Biochemist: A lysine on one of the target's helices points into the antibody, where light-chain CDR-L3 meets it with a salt bridge and hydrogen bonds. The target is a DUF2325 domain-containing protein from Lachnospiraceae, possibly just one domain of it.

Target: MSVVIVGGHDRMVSQYKKICKEHKCKVKVFTQMRADFCNQIGKPDAVILFTNTVSHKMVRCAVAEAEKNDAEIIRSHTSSQAALNKILSQICA

Starting antibody Fv: VH: QVQLVESGPGLVQPSQSLSITCTVSGFSLTDHLIHWVRQSPGKGLEWLGVIWSDGSKDYNAAFISRLSITKDNSKSQVFFKMNSLQPNDTAVYYCDRGEGRGQDLAYWGQGTLVTVSA VL: DVLMTQSPLSLPVSLGDQASISCRSSQTLQLTRTINLLEWYLQKPGQSPKLLIYKASNRAYGVPDRFSGSGSGTDFTLKISRVEAEDLGVYYCFQTRHDPNTFGGGTKLEIK

Here is the predicted structure of the unmutated complex.
Amino acid sequence: MSVVIVGGHDRMVSQYKKICKEHKCKVKVFTQMRADFCNQIGKPDAVILFTNTVSHKMVRCAVAEAEKNDAEIIRSHTSSQAALNKILSQICA
Amino acid sequence: QVQLVESGPGLVQPSQSLSITCTVSGFSLTDHLIHWVRQSPGKGLEWLGVIWSDGSKDYNAAFISRLSITKDNSKSQVFFKMNSLQPNDTAVYYCDRGEGRGQDLAYWGQGTLVTVSA
Amino acid sequence: DVLMTQSPLSLPVSLGDQASISCRSSQTLQLTRTINLLEWYLQKPGQSPKLLIYKASNRAYGVPDRFSGSGSGTDFTLKISRVEAEDLGVYYCFQTRHDPNTFGGGTKLEIK
């Protein structure tokens, strides 16, 4: 299971990676817009979008790439450790 | 075999605090989350909160001002504390474990009845 | 909070009948195009609830195939193809899509 996390707080990146590892999920985390963000999303099984922390530009790009690659899009208005745990318990093994 | 056992005080006076211990066996709290649920005649089943394997917590907003969930992984125990009890907090209290992949309350304890007297 | 409305509140049946129980949510329970975060529980008299169905249509381990769940979005149904005595009790739906997680009010399956 591979996921891309879009949004969240910079200080949480290591915790997001730890939580994904505990759920046996491969992860890439993008908390801010980077020059090649859209191309780096790839073809994950799911894109987790933390809507409380993302720019409109990141949202449009993430949604477009997920639709293009037939990836699932999961939106969460909160970006806490508990929010990520809940999502991953529903989609990961 | 997976087992959860709630241990509580039975009777609590109004305005006092409730403490319930959930003792688990057959699995490690470092690998599994624990939910808390109660059941009362007036309000039915209510989800109260969860403690995840990493120690992060999520509380039902209706209870967040008076509820604390903690655990001790080495003792295989989860601790439920709720302050300022009133008679309408009379219920059977359960701790529950999930099974993953969307099976949120797959294993239930037998529950412990807590009565808040007048 | 998401309101979970079950109907009927009481469902009297004869053994061997088909039973159908409805759960409607005030908000969509869809997480993905294929995942709806709706569960069904049975509480038999004097027992703790037991998980029957998760993600709207998946049977939990050991649950007989006479139980089937269906629906998506805001409307969900639990069907029992041939009611047996061990199926009697109160059925609850439960959603985990929105915070806080919420239960339905229950449907009592009982003998006529």

Numbering runs sequentially along each chain, so that lysine is target Lys86. What is our evidence?

Structural biologist: The structures and all effects on binding are a prediction model's presumably reasonable guesses, not measurements.

Biochemist: Each variant builds on the best design so far. What does heavy-chain Trp52→Leu do in CDR-H2?

Structural biologist: It is expected to enhance affinity, and is carried forward. Tryptophan lies against target Ala82, Asn85 and Lys86, while leucine keeps only Ala82. Heavy-chain hydrogen bonds to target Asn85 and Ser89 disappear, and light-chain Arg97 gains one to the target's Arg75 backbone. The smaller side chain may let the antibody settle differently, though the contacts alone don't explain the gain.

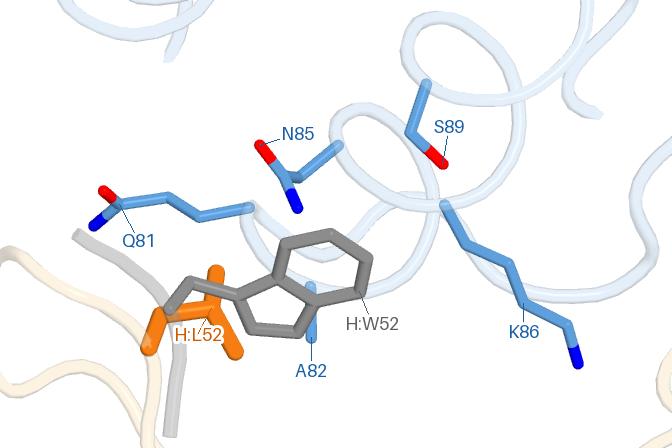
Heavy-chain Trp52→Leu near target Ala82, Asn85 and Lys86, with the old side chain gray, the new one orange and target residues blue. Only one of the repeated predictions is pictured each time, with dashes for its possible hydrogen bonds; the description keeps to bonds found in a majority of the models.

Biochemist: And heavy-chain Leu52→Gly?

Structural biologist: That ranks worse, so leucine stays. Glycine has no side chain to cover target Ala82, and light-chain Asp99 loses its salt bridge to target Lys86. The position seems to suit a medium-sized hydrophobic residue.

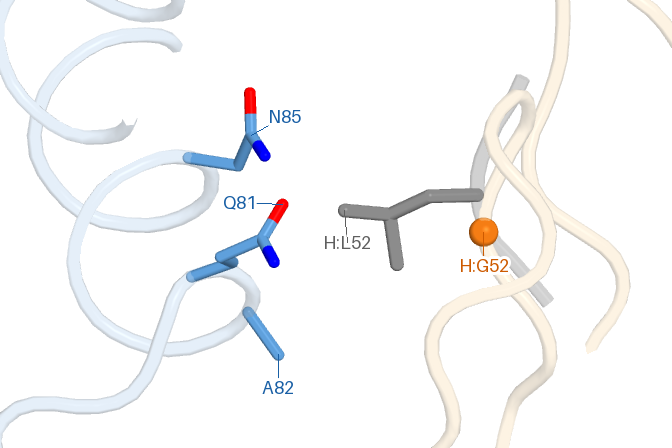
Heavy-chain Leu52→Gly near target Gln81, Ala82 and Asn85.

Biochemist: What about light-chain Arg33→Asp, in CDR-L1?

Structural biologist: Predicted binding is sharply reduced. Arginine forms salt bridges with target Asp70 and Glu72 and a hydrogen bond to the Asp70 backbone. Aspartate would bring negative charge to this acidic patch, and the variant has no reliable predicted pose.

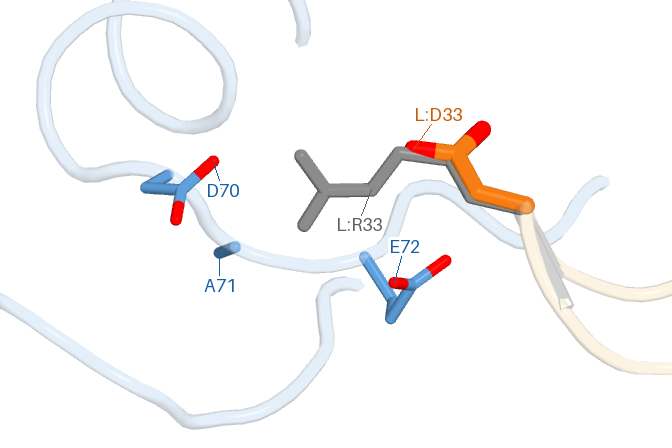
Light-chain Arg33→Asp, laid onto the earlier design's pose, near target Asp70, Ala71 and Glu72.

Biochemist: Next door, light-chain Thr32→Ser?

Structural biologist: The calculation strongly disfavors it. Threonine rests on Glu72 and Ile74 in a target strand. Serine lacks only a methyl group, which may be needed for that fit, but the variant cannot be placed with confidence, so the reason is uncertain.

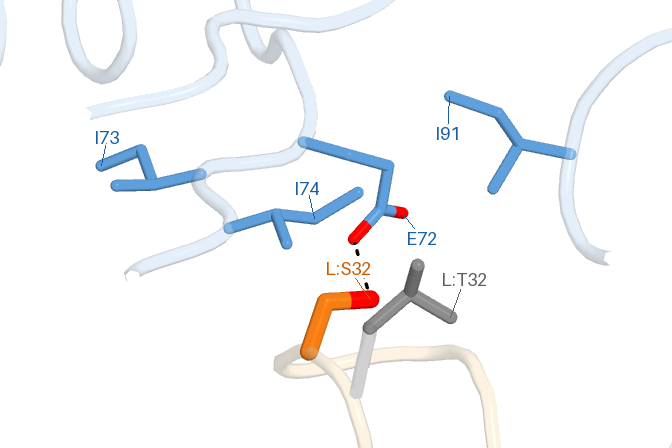
Light-chain Thr32→Ser near target Glu72, Ile73 and Ile74.

Biochemist: How does light-chain Arg33→Asn fare?

Structural biologist: It is expected to be a much weaker binder, again without a trustworthy pose. Asparagine is neutral, so repulsion alone cannot account for both replacements. Target Asp70 and Glu72 probably call for arginine's positive charge and reach.

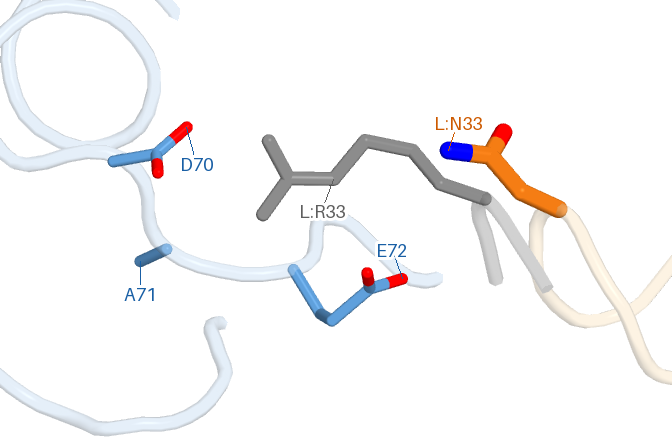
Light-chain Arg33→Asn near target Asp70, Ala71 and Glu72.

Biochemist: Back in CDR-H2, heavy-chain Lys57→Phe?

Structural biologist: Predicted binding is essentially unchanged, and lysine stays. Neither side chain makes lasting contact with the target, so the ring has nothing to pack against.

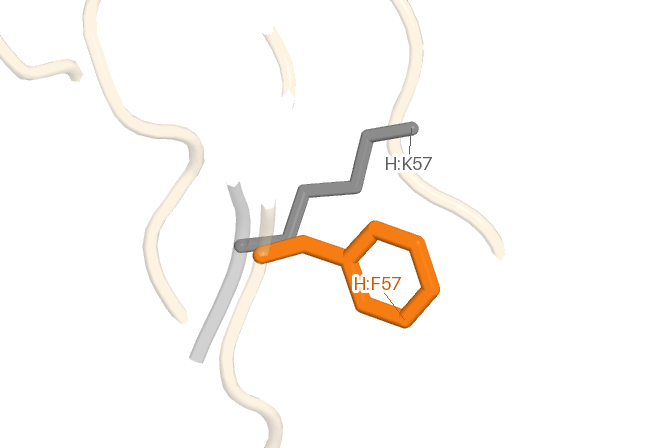
Heavy-chain Lys57→Phe, with no target residue close enough to draw.

Biochemist: What happens with light-chain Ile35→Leu, in CDR-L1?

Structural biologist: It ranks about the same and is not adopted. Both isomers only graze target Gln90 and Ile91, presumably too lightly for their shapes to matter.

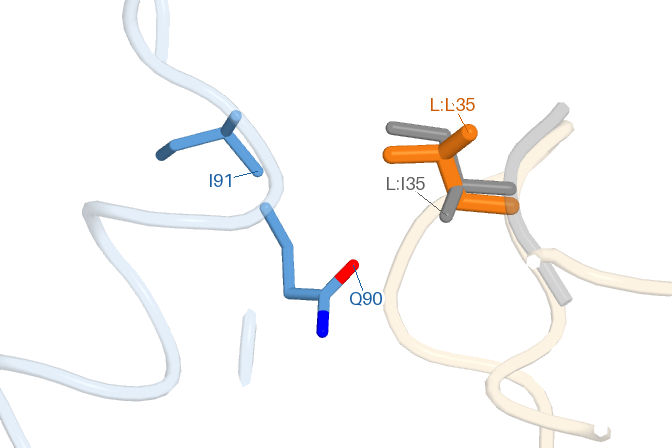
Light-chain Ile35→Leu near target Gln90 and Ile91.

Biochemist: And heavy-chain Gln103→Phe, in CDR-H3?

Structural biologist: The calculation favors this mutation, and it joins Leu52 in the best design so far. Glutamine has no steady partner, whereas phenylalanine lies against target Lys86, whose long hydrocarbon stem can support an aromatic ring. Heavy-chain Arg101 also gains a salt bridge to target Glu22 and packs against it and His23. Both the ring and its neighbor's new contacts may contribute.

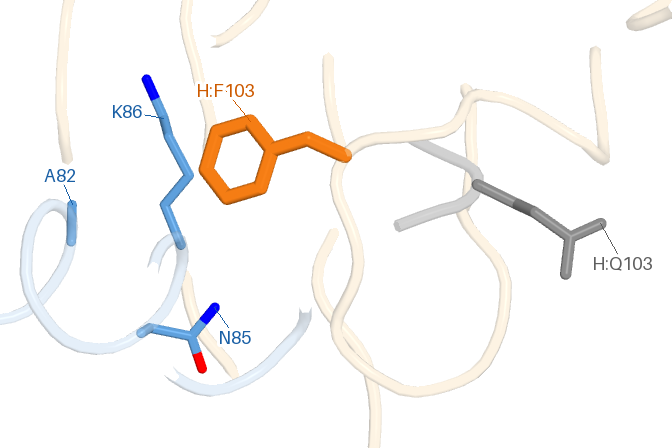
Heavy-chain Gln103→Phe, with the old binder laid onto the new pose, near target Ala82, Asn85 and Lys86.

Biochemist: What does light-chain Asp99→Trp do in CDR-L3?

Structural biologist: It is expected to reduce affinity, so aspartate stays. Tryptophan reaches target Ala82 but gives up the salt bridge to target Lys86, and light-chain Asn101 loses its hydrogen bond to that lysine too. The added packing apparently cannot repay the loss of polar partners for the charged tip.

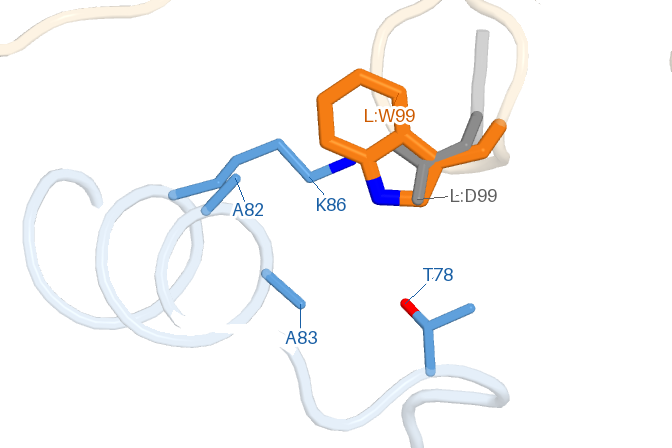
Light-chain Asp99→Trp near target Thr78, Ala82 and Lys86.

Biochemist: In CDR-L2, light-chain Lys55→Ser?

Structural biologist: That ranks far worse. Lysine lies along target Gln90 and donates a hydrogen bond to its backbone. Serine hardly reaches that residue, so it is probably too short for either job.

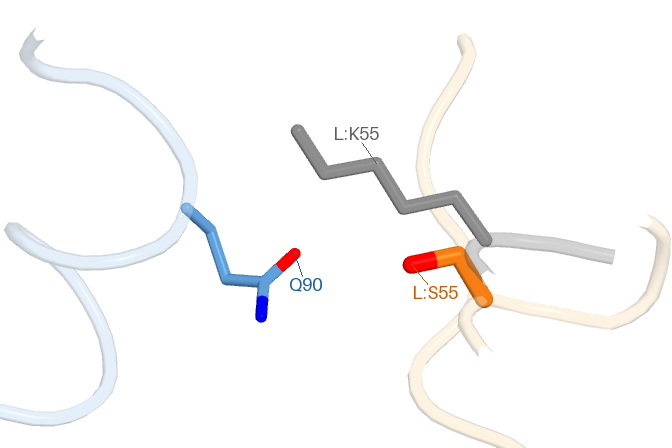
Light-chain Lys55→Ser near target Gln90.

Biochemist: How about heavy-chain Asp54→Asn, in CDR-H2?

Structural biologist: Predicted binding is improved, and the mutation is kept alongside Leu52 and Phe103. By this stage aspartate only skims target Gln15, Lys18 and Gln81. Asparagine forms a hydrogen bond with Gln81, and heavy-chain Ser56 packs against that glutamine as well. A neutral amide can both donate and accept hydrogen bonds, which may make it the better partner.

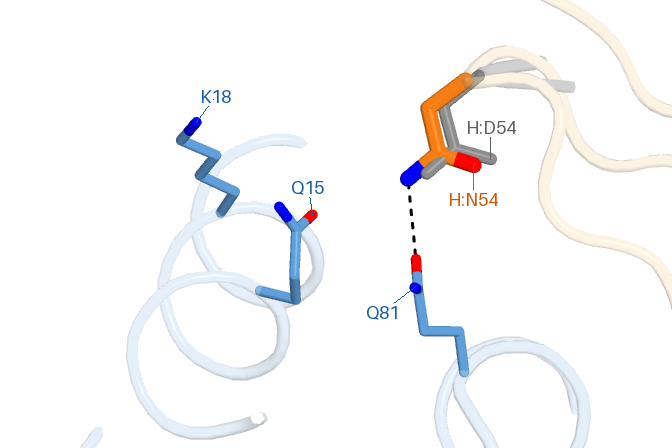
Heavy-chain Asp54→Asn near target Gln15, Lys18 and Gln81.

Biochemist: And the same swap in CDR-H3, heavy-chain Asp104→Asn?

Structural biologist: No real change in affinity is expected, and aspartate remains. It forms a hydrogen bond with target Gln90 in the starting design, but in the best design so far it has no lasting target contact. Asparagine finds none either.

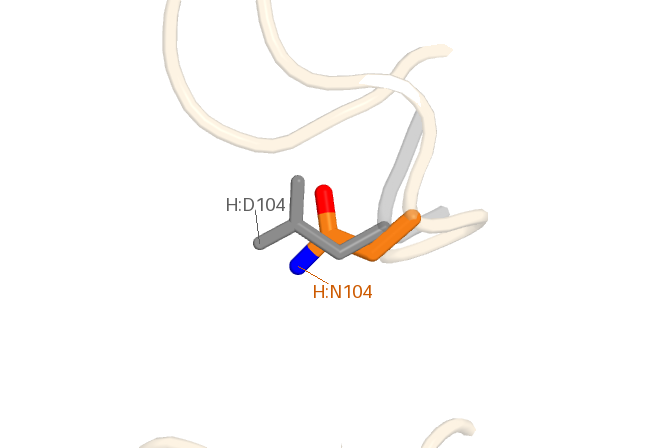
Heavy-chain Asp104→Asn, with no target residue close enough to draw.

Biochemist: What of light-chain Leu31→Val, in CDR-L1?

Structural biologist: The variant is expected to be a far weaker binder. Leucine spans target Ile74 and Gln90, while the shorter valine holds only Ile74. Light-chain Thr96 gains hydrogen bonds to Gln90, but these apparently do not make up for the lost packing.

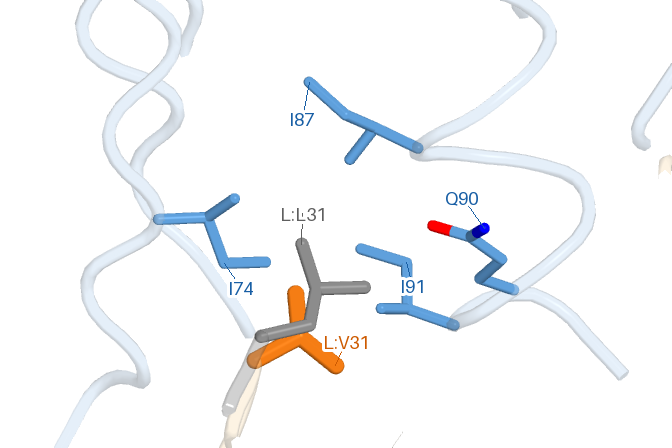
Light-chain Leu31→Val near target Ile74, Ile87, Gln90 and Ile91.

Biochemist: And light-chain Leu31→Glu?

Structural biologist: It is also heavily disfavored by the calculation, so leucine stays. Glutamate keeps target Ile74 and loses Gln90, as valine does, and it puts a charge in largely hydrophobic surroundings. Together the variants suggest that both leucine's shape and its nonpolar character matter.

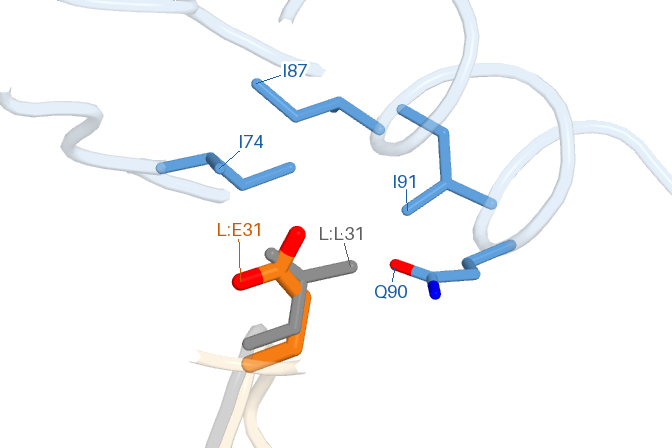
Light-chain Leu31→Glu near target Ile74, Ile87, Gln90 and Ile91.

Biochemist: In CDR-H3, heavy-chain Arg101→Lys?

Structural biologist: Predicted binding stays about level, and arginine is retained. Lysine loses the packing against target Glu22 but preserves the salt bridge, as well as the hydrogen bond from its own backbone to target Asn85. Either positive side chain seems to serve.

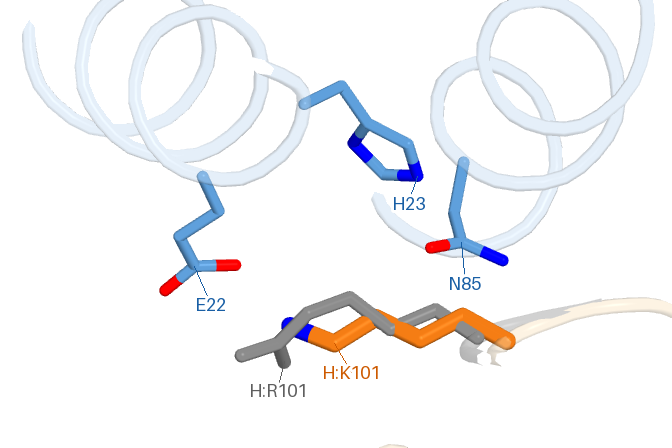
Heavy-chain Arg101→Lys near target Glu22, His23 and Asn85.

Biochemist: What about heavy-chain Leu33→Ile, in CDR-H1?

Structural biologist: It ranks neither clearly better nor worse, and leucine is kept. Both residues merely brush target Asn85, leaving the interface much as it is.

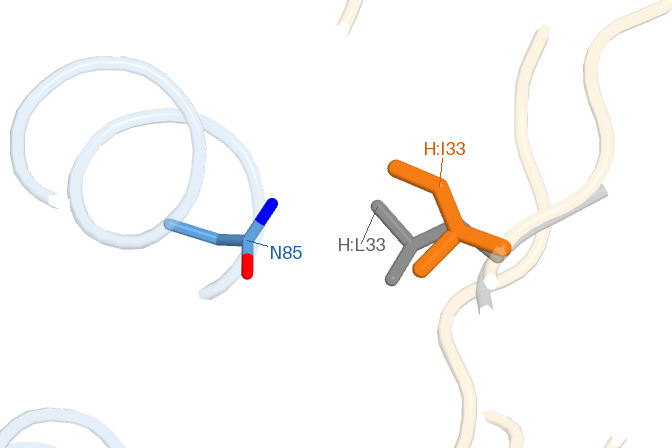
Heavy-chain Leu33→Ile near target Asn85.

Biochemist: Which design comes out best overall?

Structural biologist: The one with heavy-chain Trp52→Leu, Gln103→Phe and Asp54→Asn, and the original light chain. It ranks far better than the starting design, and its interface is predicted with confidence, though whether it really binds is unknown.

Final design: VH: QVQLVESGPGLVQPSQSLSITCTVSGFSLTDHLIHWVRQSPGKGLEWLGVILSNGSKDYNAAFISRLSITKDNSKSQVFFKMNSLQPNDTAVYYCDRGEGRGFDLAYWGQGTLVTVSA VL: DVLMTQSPLSLPVSLGDQASISCRSSQTLQLTRTINLLEWYLQKPGQSPKLLIYKASNRAYGVPDRFSGSGSGTDFTLKISRVEAEDLGVYYCFQTRHDPNTFGGGTKLEIK

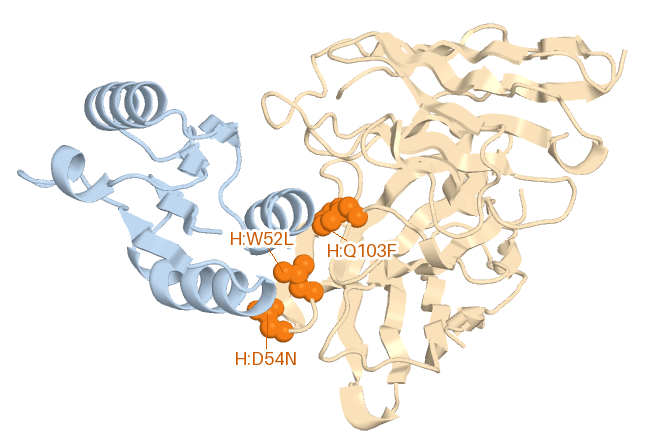
The whole final complex, with the target pale blue, the binder pale orange and side chains that differ from the start as orange spheres.

Biochemist: So what does this target want from a binder?

Structural biologist: In the light chain, the predictions favor a long, positive Arg33 for target Asp70 and Glu72, with Thr32 and hydrophobic Leu31 covering target Ile74. Target Gln90 is best met by that leucine and the long hydrogen-bond donor Lys55. Target Lys86 suits polar partners at its tip, light-chain Asp99 and Asn101, together with packing from aromatic heavy-chain Phe103.

Elsewhere in the heavy chain, they favor medium-sized Leu52 against target Gln81 and Ala82, the neutral amide of Asn54 for Gln81, and arginine or lysine at 101 facing target Glu22. They disfavor shortening light-chain residues 31, 32, 33 or 55, putting an acid at 31 or 33, and trading the salt bridge at 99 for bulk. Heavy-chain 52 is best neither as large as tryptophan nor as bare as glycine. Swaps that leave a residue at the fringe or out of reach of the target make little predicted difference.